Side-chain replacements in a nanobody against a LysR family regulator

The surface covered by the binder was a largely helical face of a LysR family transcriptional regulator from Burkholderiales, together with a loop near the end of the chain. The sequence used may represent a single domain. All structures and effects on binding described here were calculated, and none was measured.

Target sequence: MKLNALQALVAAIEDGSLRKAGKRLGYSQPALTKMIQDLELELAAPLLVRNTRGVIPTVQGNLLLEHARRVDKEIVQATQQIAQLGGRCTAAAASPRFRSR

Starting nanobody sequence: QVKLQESGGGLVQPGESLTLSCAVSVRDFSDYGLGWYRQAPGKQREMVASIDPYGGTNYLDSVKGRFTVSRDNTKNTVKLQMNSLKPEDTAIYYCNALWVVLGIRFDYWGQGTQVTVSS

Predicted starting complex, target first:
Amino acid sequence: MKLNALQALVAAIEDGSLRKAGKRLGYSQPALTKMIQDLELELAAPLLVRNTRGVIPTVQGNLLLEHARRVDKEIVQATQQIAQLGGRCTAAAASPRFRSR
Amino acid sequence: QVKLQESGGGLVQPGESLTLSCAVSVRDFSDYGLGWYRQAPGKQREMVASIDPYGGTNYLDSVKGRFTVSRDNTKNTVKLQMNSLKPEDTAIYYCNALWVVLGIRFDYWGQGTQVTVSS
């Protein structure tokens, strides 16, 4: 499973549109569509339902989204633990990932 | 369908206080960074105050000590306490919600609330 395919799925669900998700991530809509289709083939499951208004997640798409949230939290936690081993403290200052820029 | 609704704006005298509030309609509010931005006529929108999911805050230098941002994860609200207001604080104030997941940033904006400090 490629990280960029997981990112494509998250953006497609959150934006409700493959076009908007492609614009957000810097992919053409055909490239984004292929990334998600390849992920659906890998998992042998539909992840999105497409209609005239855009896209909504399937049950399997929502399940993968919830696991994507957990993966992100593990990466953030690991990054914070590595920073703590280097003597950096993050407790009192705004996190760089949530600064306005 | 993320929705942000600001309230608490109005017309006040210099030295007075206002409290802005923003109701944020999201599933996992505690995962969001929240902030207040302002835009005066003819000027660019600027960050005024922010609060991340871990309680870390950041302020525009000109408002430090006068403004306080806070969040209530049980009511899904972010507030801006504005004390010692000055005419230069006159602007439209916008609530912002930021979700960061797998390196992707999702920014959501409210419609804004007018704050006017008479000269």

Residues are numbered sequentially along each chain, not by an antibody convention. The nanobody's three binding loops, CDR1, CDR2 and CDR3, all met the target, with CDR3 lying across the helices. Each design made one replacement in the nanobody and was compared with the baseline, the best design up to that point, initially the starting sequence.

The first design was V100F in CDR3, where valine packed against target R97 and F98 and made a backbone hydrogen bond to that arginine. Predicted binding was weaker. No reliable binding arrangement emerged, so the new contacts were unknown, but the ring may have been too large for the space beside the target loop.

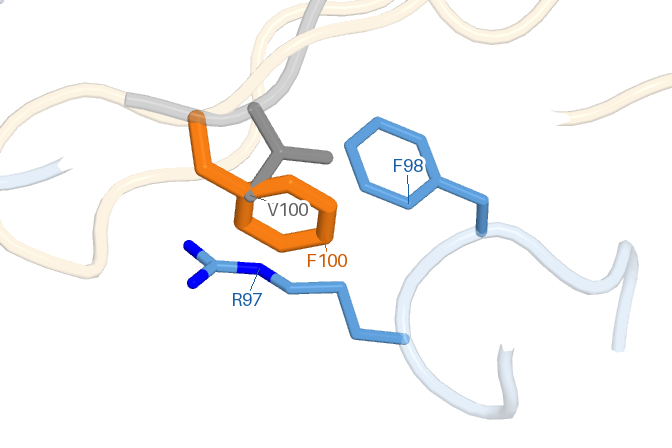
V100F beside target R97 and F98, with the old side chain in gray, the new one in orange and target residues in blue. Each close-up shows one of several predicted models, with close polar atoms joined by dashes; a bond that most other predictions lack is treated as absent in the text.

L102S changed a CDR3 leucine that rested against target L3, L6, Q7 and D72, its backbone hydrogen-bonding to the last two. Predicted binding became much weaker, and the model could not place the nanobody with confidence. Serine, small and polar, probably left the greasy patch between the helices unfilled.

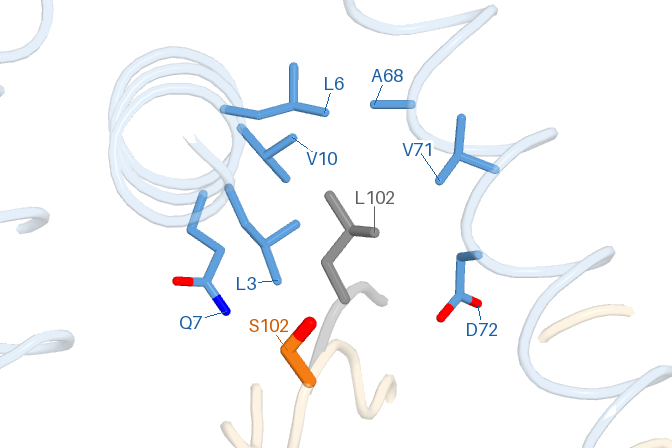
L102S laid onto the baseline pose, among target L3, L6, Q7, V71 and D72.

In CDR1, Y32F removed the hydroxyl from a tyrosine that only grazed target E14 and F98. The result was much weaker predicted binding, with an uncertain pose. Such light contacts did not explain the loss, although the hydroxyl may have supported the loop or offered the glutamate a polar partner.

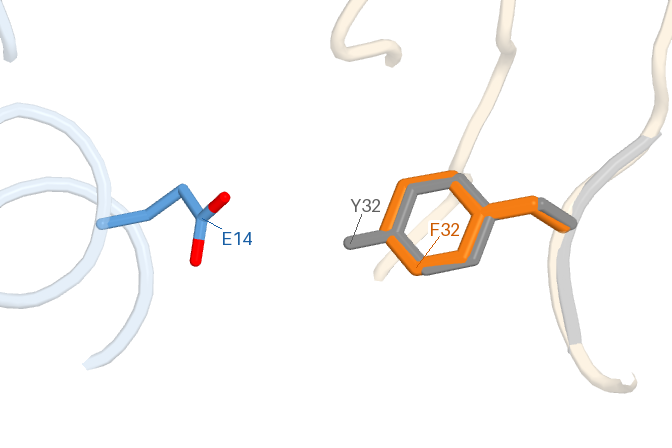
Y32F laid onto the baseline pose, near target E14.

Y108L replaced a CDR3 tyrosine that both packed against target E14 and hydrogen-bonded to it. Predicted binding was far weaker, and no dependable complex was obtained. Leucine has neither a flat ring nor a hydroxyl, and was probably a poor neighbor for this charged surface.

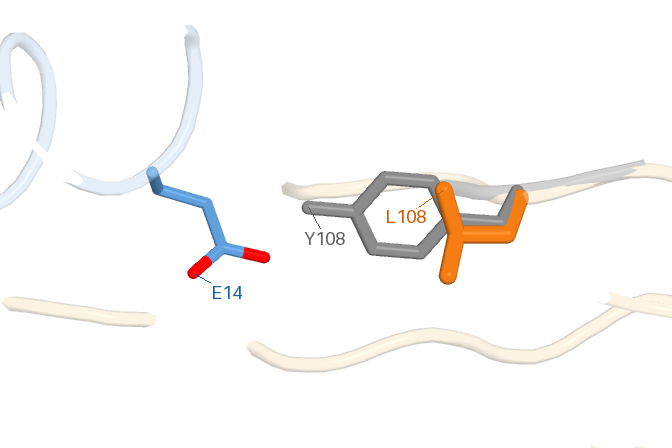
Y108L laid onto the baseline pose, next to target E14.

V101F enlarged a CDR3 valine that lay against target D72. This design was predicted to bind much more weakly, and its position on the target was unresolved. A phenyl ring may have crowded the helix or disturbed the neighboring nanobody L102.

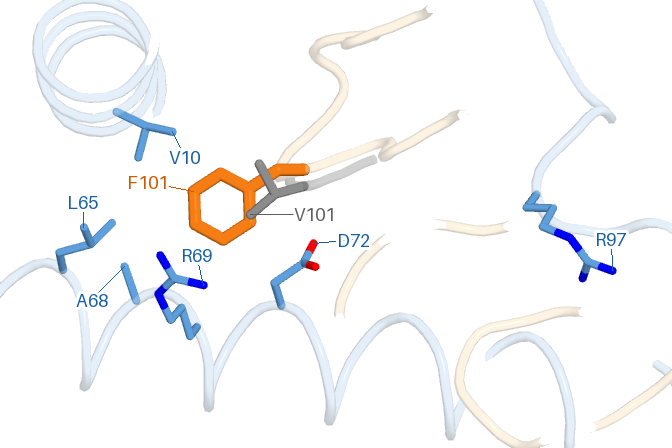
V101F with target V10, L65, A68, R69, D72 and R97.

F106W altered the CDR3 phenylalanine that covered target V10, A11, E14 and R24. Predicted binding was weaker. Tryptophan kept those contacts and added a hydrogen bond to target D15. Elsewhere, nanobody Y54 reached target V76 and Q80, while nanobody V101 moved from target D72 to V10. The larger ring may have nudged the loop out of its preferred fit, at a cost the added contacts did not repay.

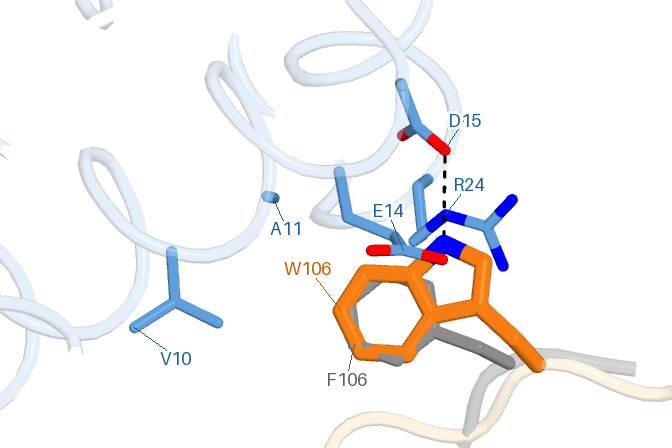
F106W against target V10, A11, E14, D15 and R24.

W99F shrank the CDR3 tryptophan that spanned target V10, E14 and R69. Predicted binding turned out much weaker, with no trustworthy pose. Although aromatic, phenylalanine lacks the breadth and ring NH of tryptophan, and perhaps could not bridge the helices in the same way.

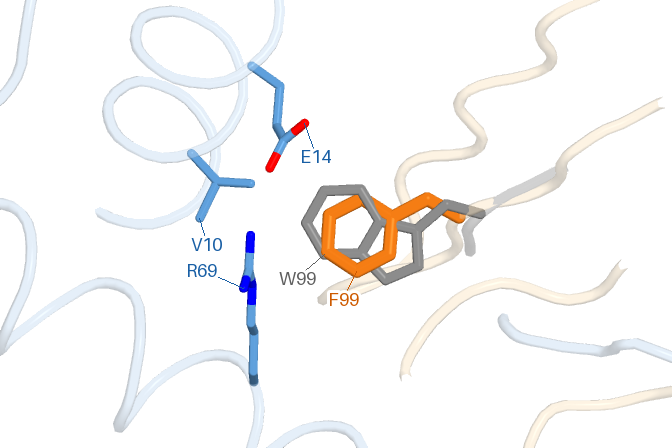
W99F near target V10, E14 and R69.

V100T returned to the CDR3 valine beside target R97 and F98, exchanging a methyl group for a hydroxyl. Much weaker binding was predicted, and the placement was again uncertain. Threonine has nearly the shape of valine, so this result and V100F together suggested a need for a side chain both compact and nonpolar.

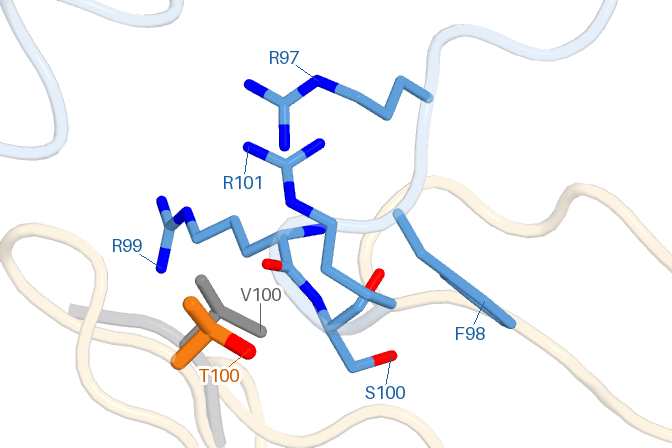
V100T beside the target loop from R97 to R101.

In CDR2, D52T replaced an aspartate that hydrogen-bonded to the backbone of target S95 and packed on target F98. Predicted binding was stronger. Threonine made no consistent target contact in this model, but the nanobody shifted. Its R27 gave up a salt bridge to target E66, packed against target I13 and E14, and hydrogen-bonded to target N62. Nanobody D31 lost its salt bridge to target K73, and nanobody W99 left target R69. The benefit was probably indirect, with release from the target loop letting CDR1 settle differently. D52T became the baseline and was retained thereafter.

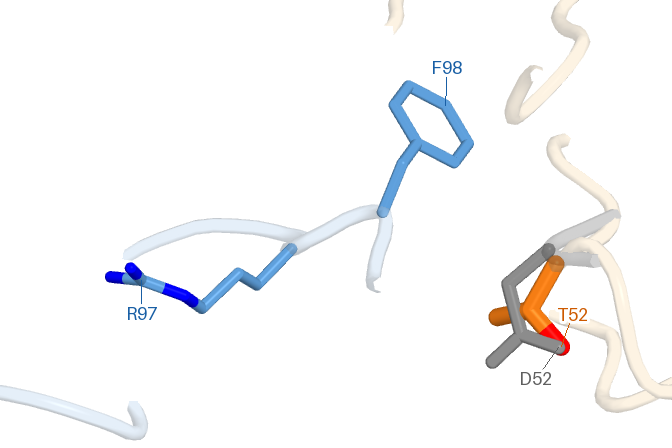
D52T near target R97 and F98, with the earlier nanobody laid onto the new pose.

F106Y added a hydroxyl to the CDR3 phenylalanine, which in the new baseline packed on target E14 and R24. Predicted binding was much weaker, and no convincing pose was found. As with tryptophan, the extra bulk and polarity may have suited the site poorly.

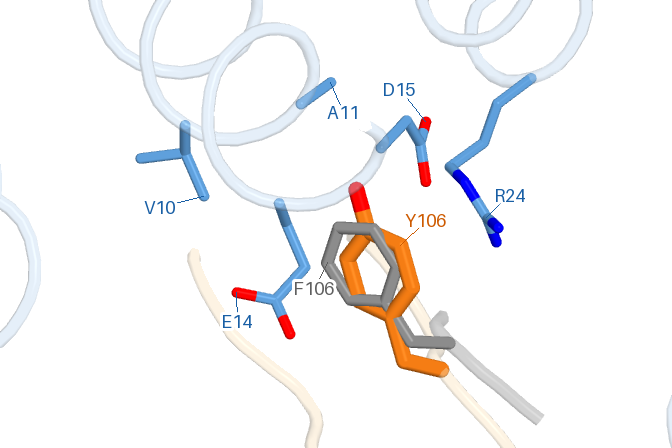
F106Y among target V10, A11, E14, D15 and R24.

G33V put a side chain on a CDR1 glycine that just brushed target F98. Predicted binding was essentially unchanged. Valine found no lasting contact with the target, so the position seemed to have room for it but nothing to gain. The baseline kept glycine.

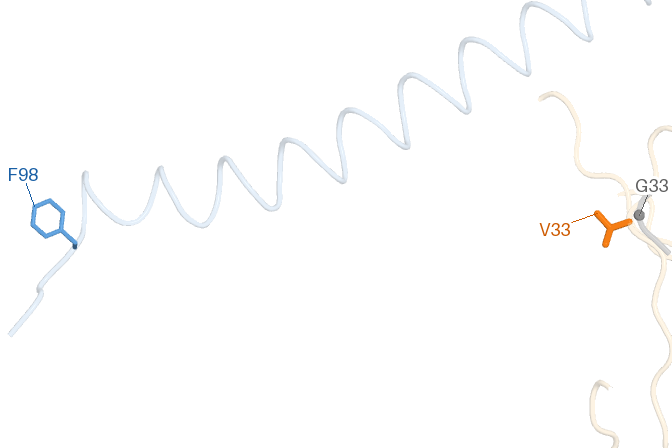
G33V near target F98.

L34Q changed the next CDR1 residue, a leucine with only marginal contact to target F98. Predicted binding became far weaker. Glutamine made no regular target contact, and the pose shifted. Nanobody R27 left target I13 and E14, while nanobody D31, W99 and L102 regained contacts with target K73, R69 and Q7, respectively. This position usually points into a nanobody's core, where a polar group could have unsettled CDR1.

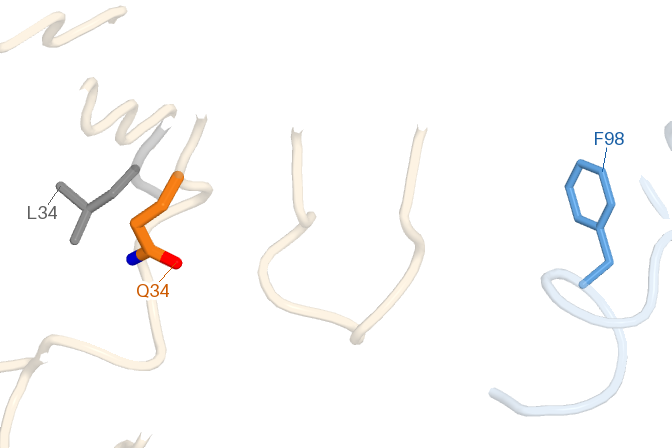
L34Q near target F98.

P53T replaced a CDR2 proline that had no consistent target contact in the baseline. The design showed much weaker predicted binding. Threonine also stayed clear of the target, but the nanobody moved, restoring the original contacts of its R27, D31 and W99 with target E66, K73 and R69. Its R27 lost target I13, E14 and N62. Proline's rigidity may have held CDR2 in a shape that supported the newer pose.

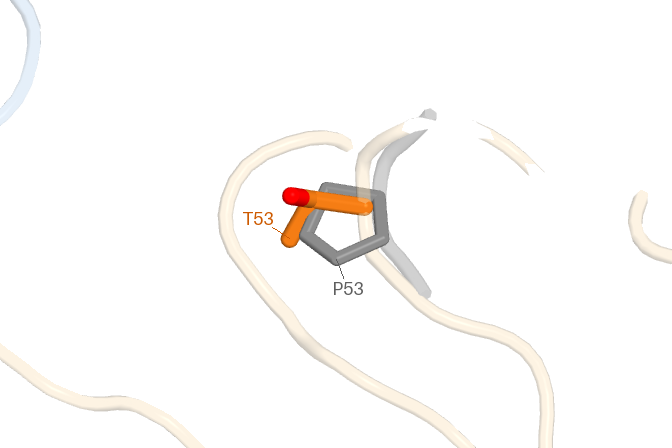
P53T with the earlier nanobody laid onto the new pose and no target residue close enough to draw.

F106M exchanged the CDR3 ring lying on target E14 and R24 for a flexible chain. Predicted binding was much weaker, and the complex could not be modelled confidently. Methionine is hydrophobic but has no flat face. Taken with tryptophan and tyrosine, it suggested that the site favored the particular size and shape of phenylalanine.

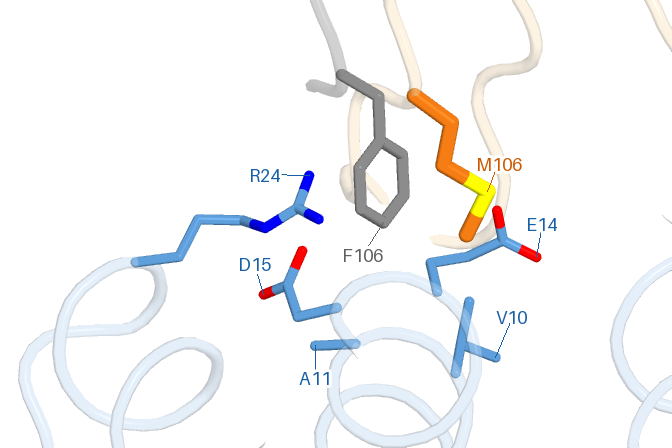
F106M among target V10, A11, E14, D15 and R24.

N58Y altered a CDR2 asparagine that made no steady contact with the target. Far weaker binding was predicted. Tyrosine only skimmed target R97, while nanobody R27 and D28 stopped packing against target E14. The local contacts offered no clear explanation for so large an effect.

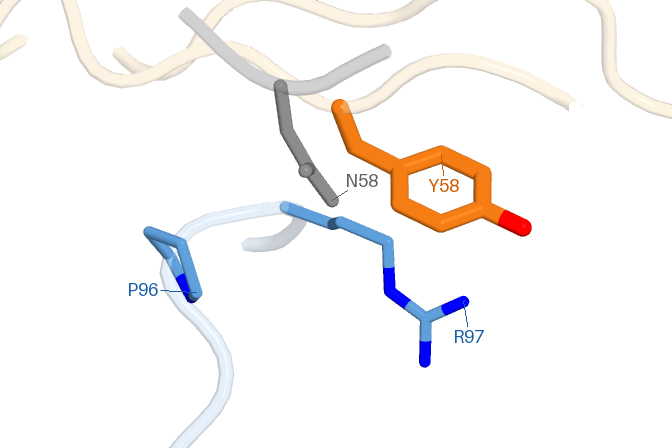
N58Y near target P96 and R97.

D31Y replaced a CDR1 aspartate that packed against target R69 and formed a salt bridge with it. Predicted binding was weaker. Tyrosine preserved the packing but could not pair charges, and nanobody D28 also lost its salt bridge to that arginine. The lost attraction probably outweighed the relief of nanobody R27 no longer sitting near the same positive charge.

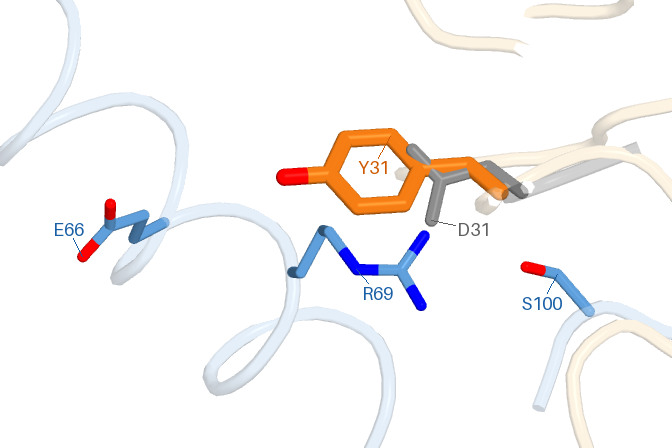
D31Y with target E66, R69 and S100.

D28S changed another CDR1 aspartate, which formed a salt bridge with target R69 but also pressed against the negatively charged target E14. Predicted binding was much stronger. Serine hydrogen-bonded to that glutamate through both side chain and backbone, and the backbone of nanobody R27 joined in. Turning repulsion into hydrogen bonding was apparently worth more than the salt bridge given up. The baseline became D52T+D28S.

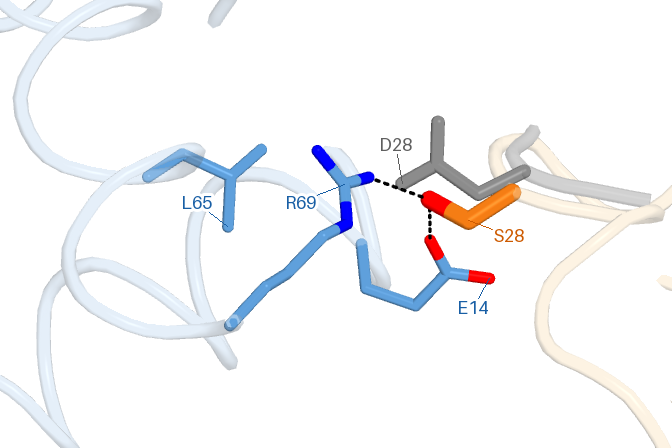
D28S with target E14, L65 and R69.

S28T added a methyl group to this CDR1 serine, whose backbone and hydroxyl bonded to target E14. The outcome was weaker predicted binding. Threonine kept those bonds, but nanobody R27 lost its packing on target I13 and gained a hydrogen bond to the backbone of target V55. The branched side chain may have displaced its neighbor.

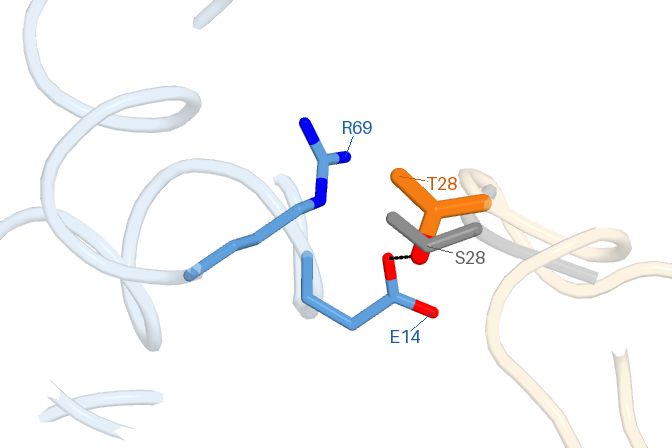
S28T beside target E14 and R69.

Y108R replaced the CDR3 tyrosine, which by this stage hydrogen-bonded to target R24. Predicted binding was much weaker. Arginine formed a salt bridge with target D15 but lay close to the positive target R24. The pose shifted, and the backbone of nanobody R27 lost its bond to target E14. Repulsion may have contributed, but since leucine also weakened predicted binding, the tyrosine ring and hydroxyl probably mattered in themselves.

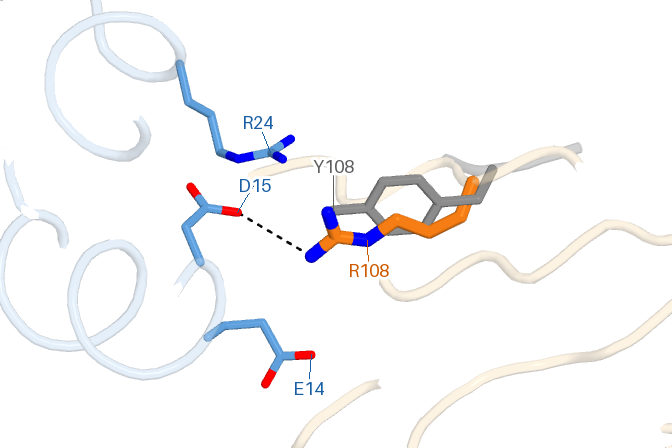
Y108R among target E14, D15 and R24.

The best design overall was D52T+D28S. It had a confidently modelled interface and much stronger predicted binding than the starting nanobody.

Final nanobody sequence: QVKLQESGGGLVQPGESLTLSCAVSVRSFSDYGLGWYRQAPGKQREMVASITPYGGTNYLDSVKGRFTVSRDNTKNTVKLQMNSLKPEDTAIYYCNALWVVLGIRFDYWGQGTQVTVSS

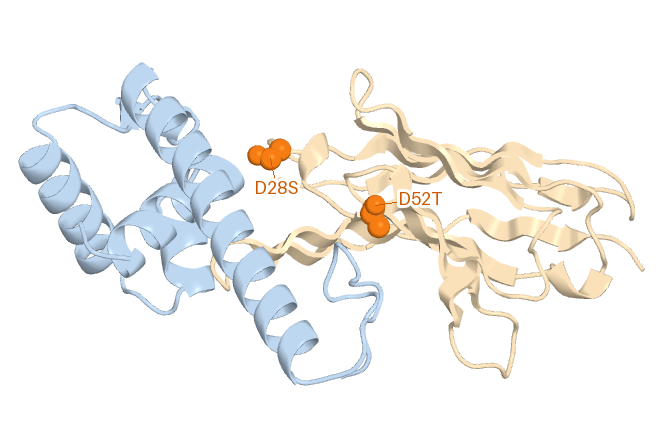
The whole final complex, with the target in pale blue, the nanobody in pale orange and the side chains changed by D52T+D28S as orange spheres.

The predictions favored a binder that surrounded target E14 with hydrogen-bond donors and packing surfaces. In the final model, nanobody S28, Y32 and the R27 backbone supplied the bonds, while its W99 and F106 lay against the glutamate. Position 28 did best with a small, neutral hydroxyl side chain. An acidic residue was favored at nanobody position 31, opposite target R69, and threonine was preferred to aspartate at 52, where it finally rested on target F98.

In CDR3, the predictions favored tryptophan at 99, valine at 100 and 101, and leucine at 102 against target L6, V71 and D72. Phenylalanine at 106 and tyrosine at 108 suited the area around target R24. Nanobody I104 and the salt bridge from nanobody D107 to target R97 also formed part of the interface, but went untested. The changes to avoid were added bulk or polarity in the closely fitted CDR3, loss of its aromatic rings or of the Y32 hydroxyl, and a like charge beside target E14 or R24. Nanobody L34, P53 and N58 were also best left alone, despite having little direct contact with the target.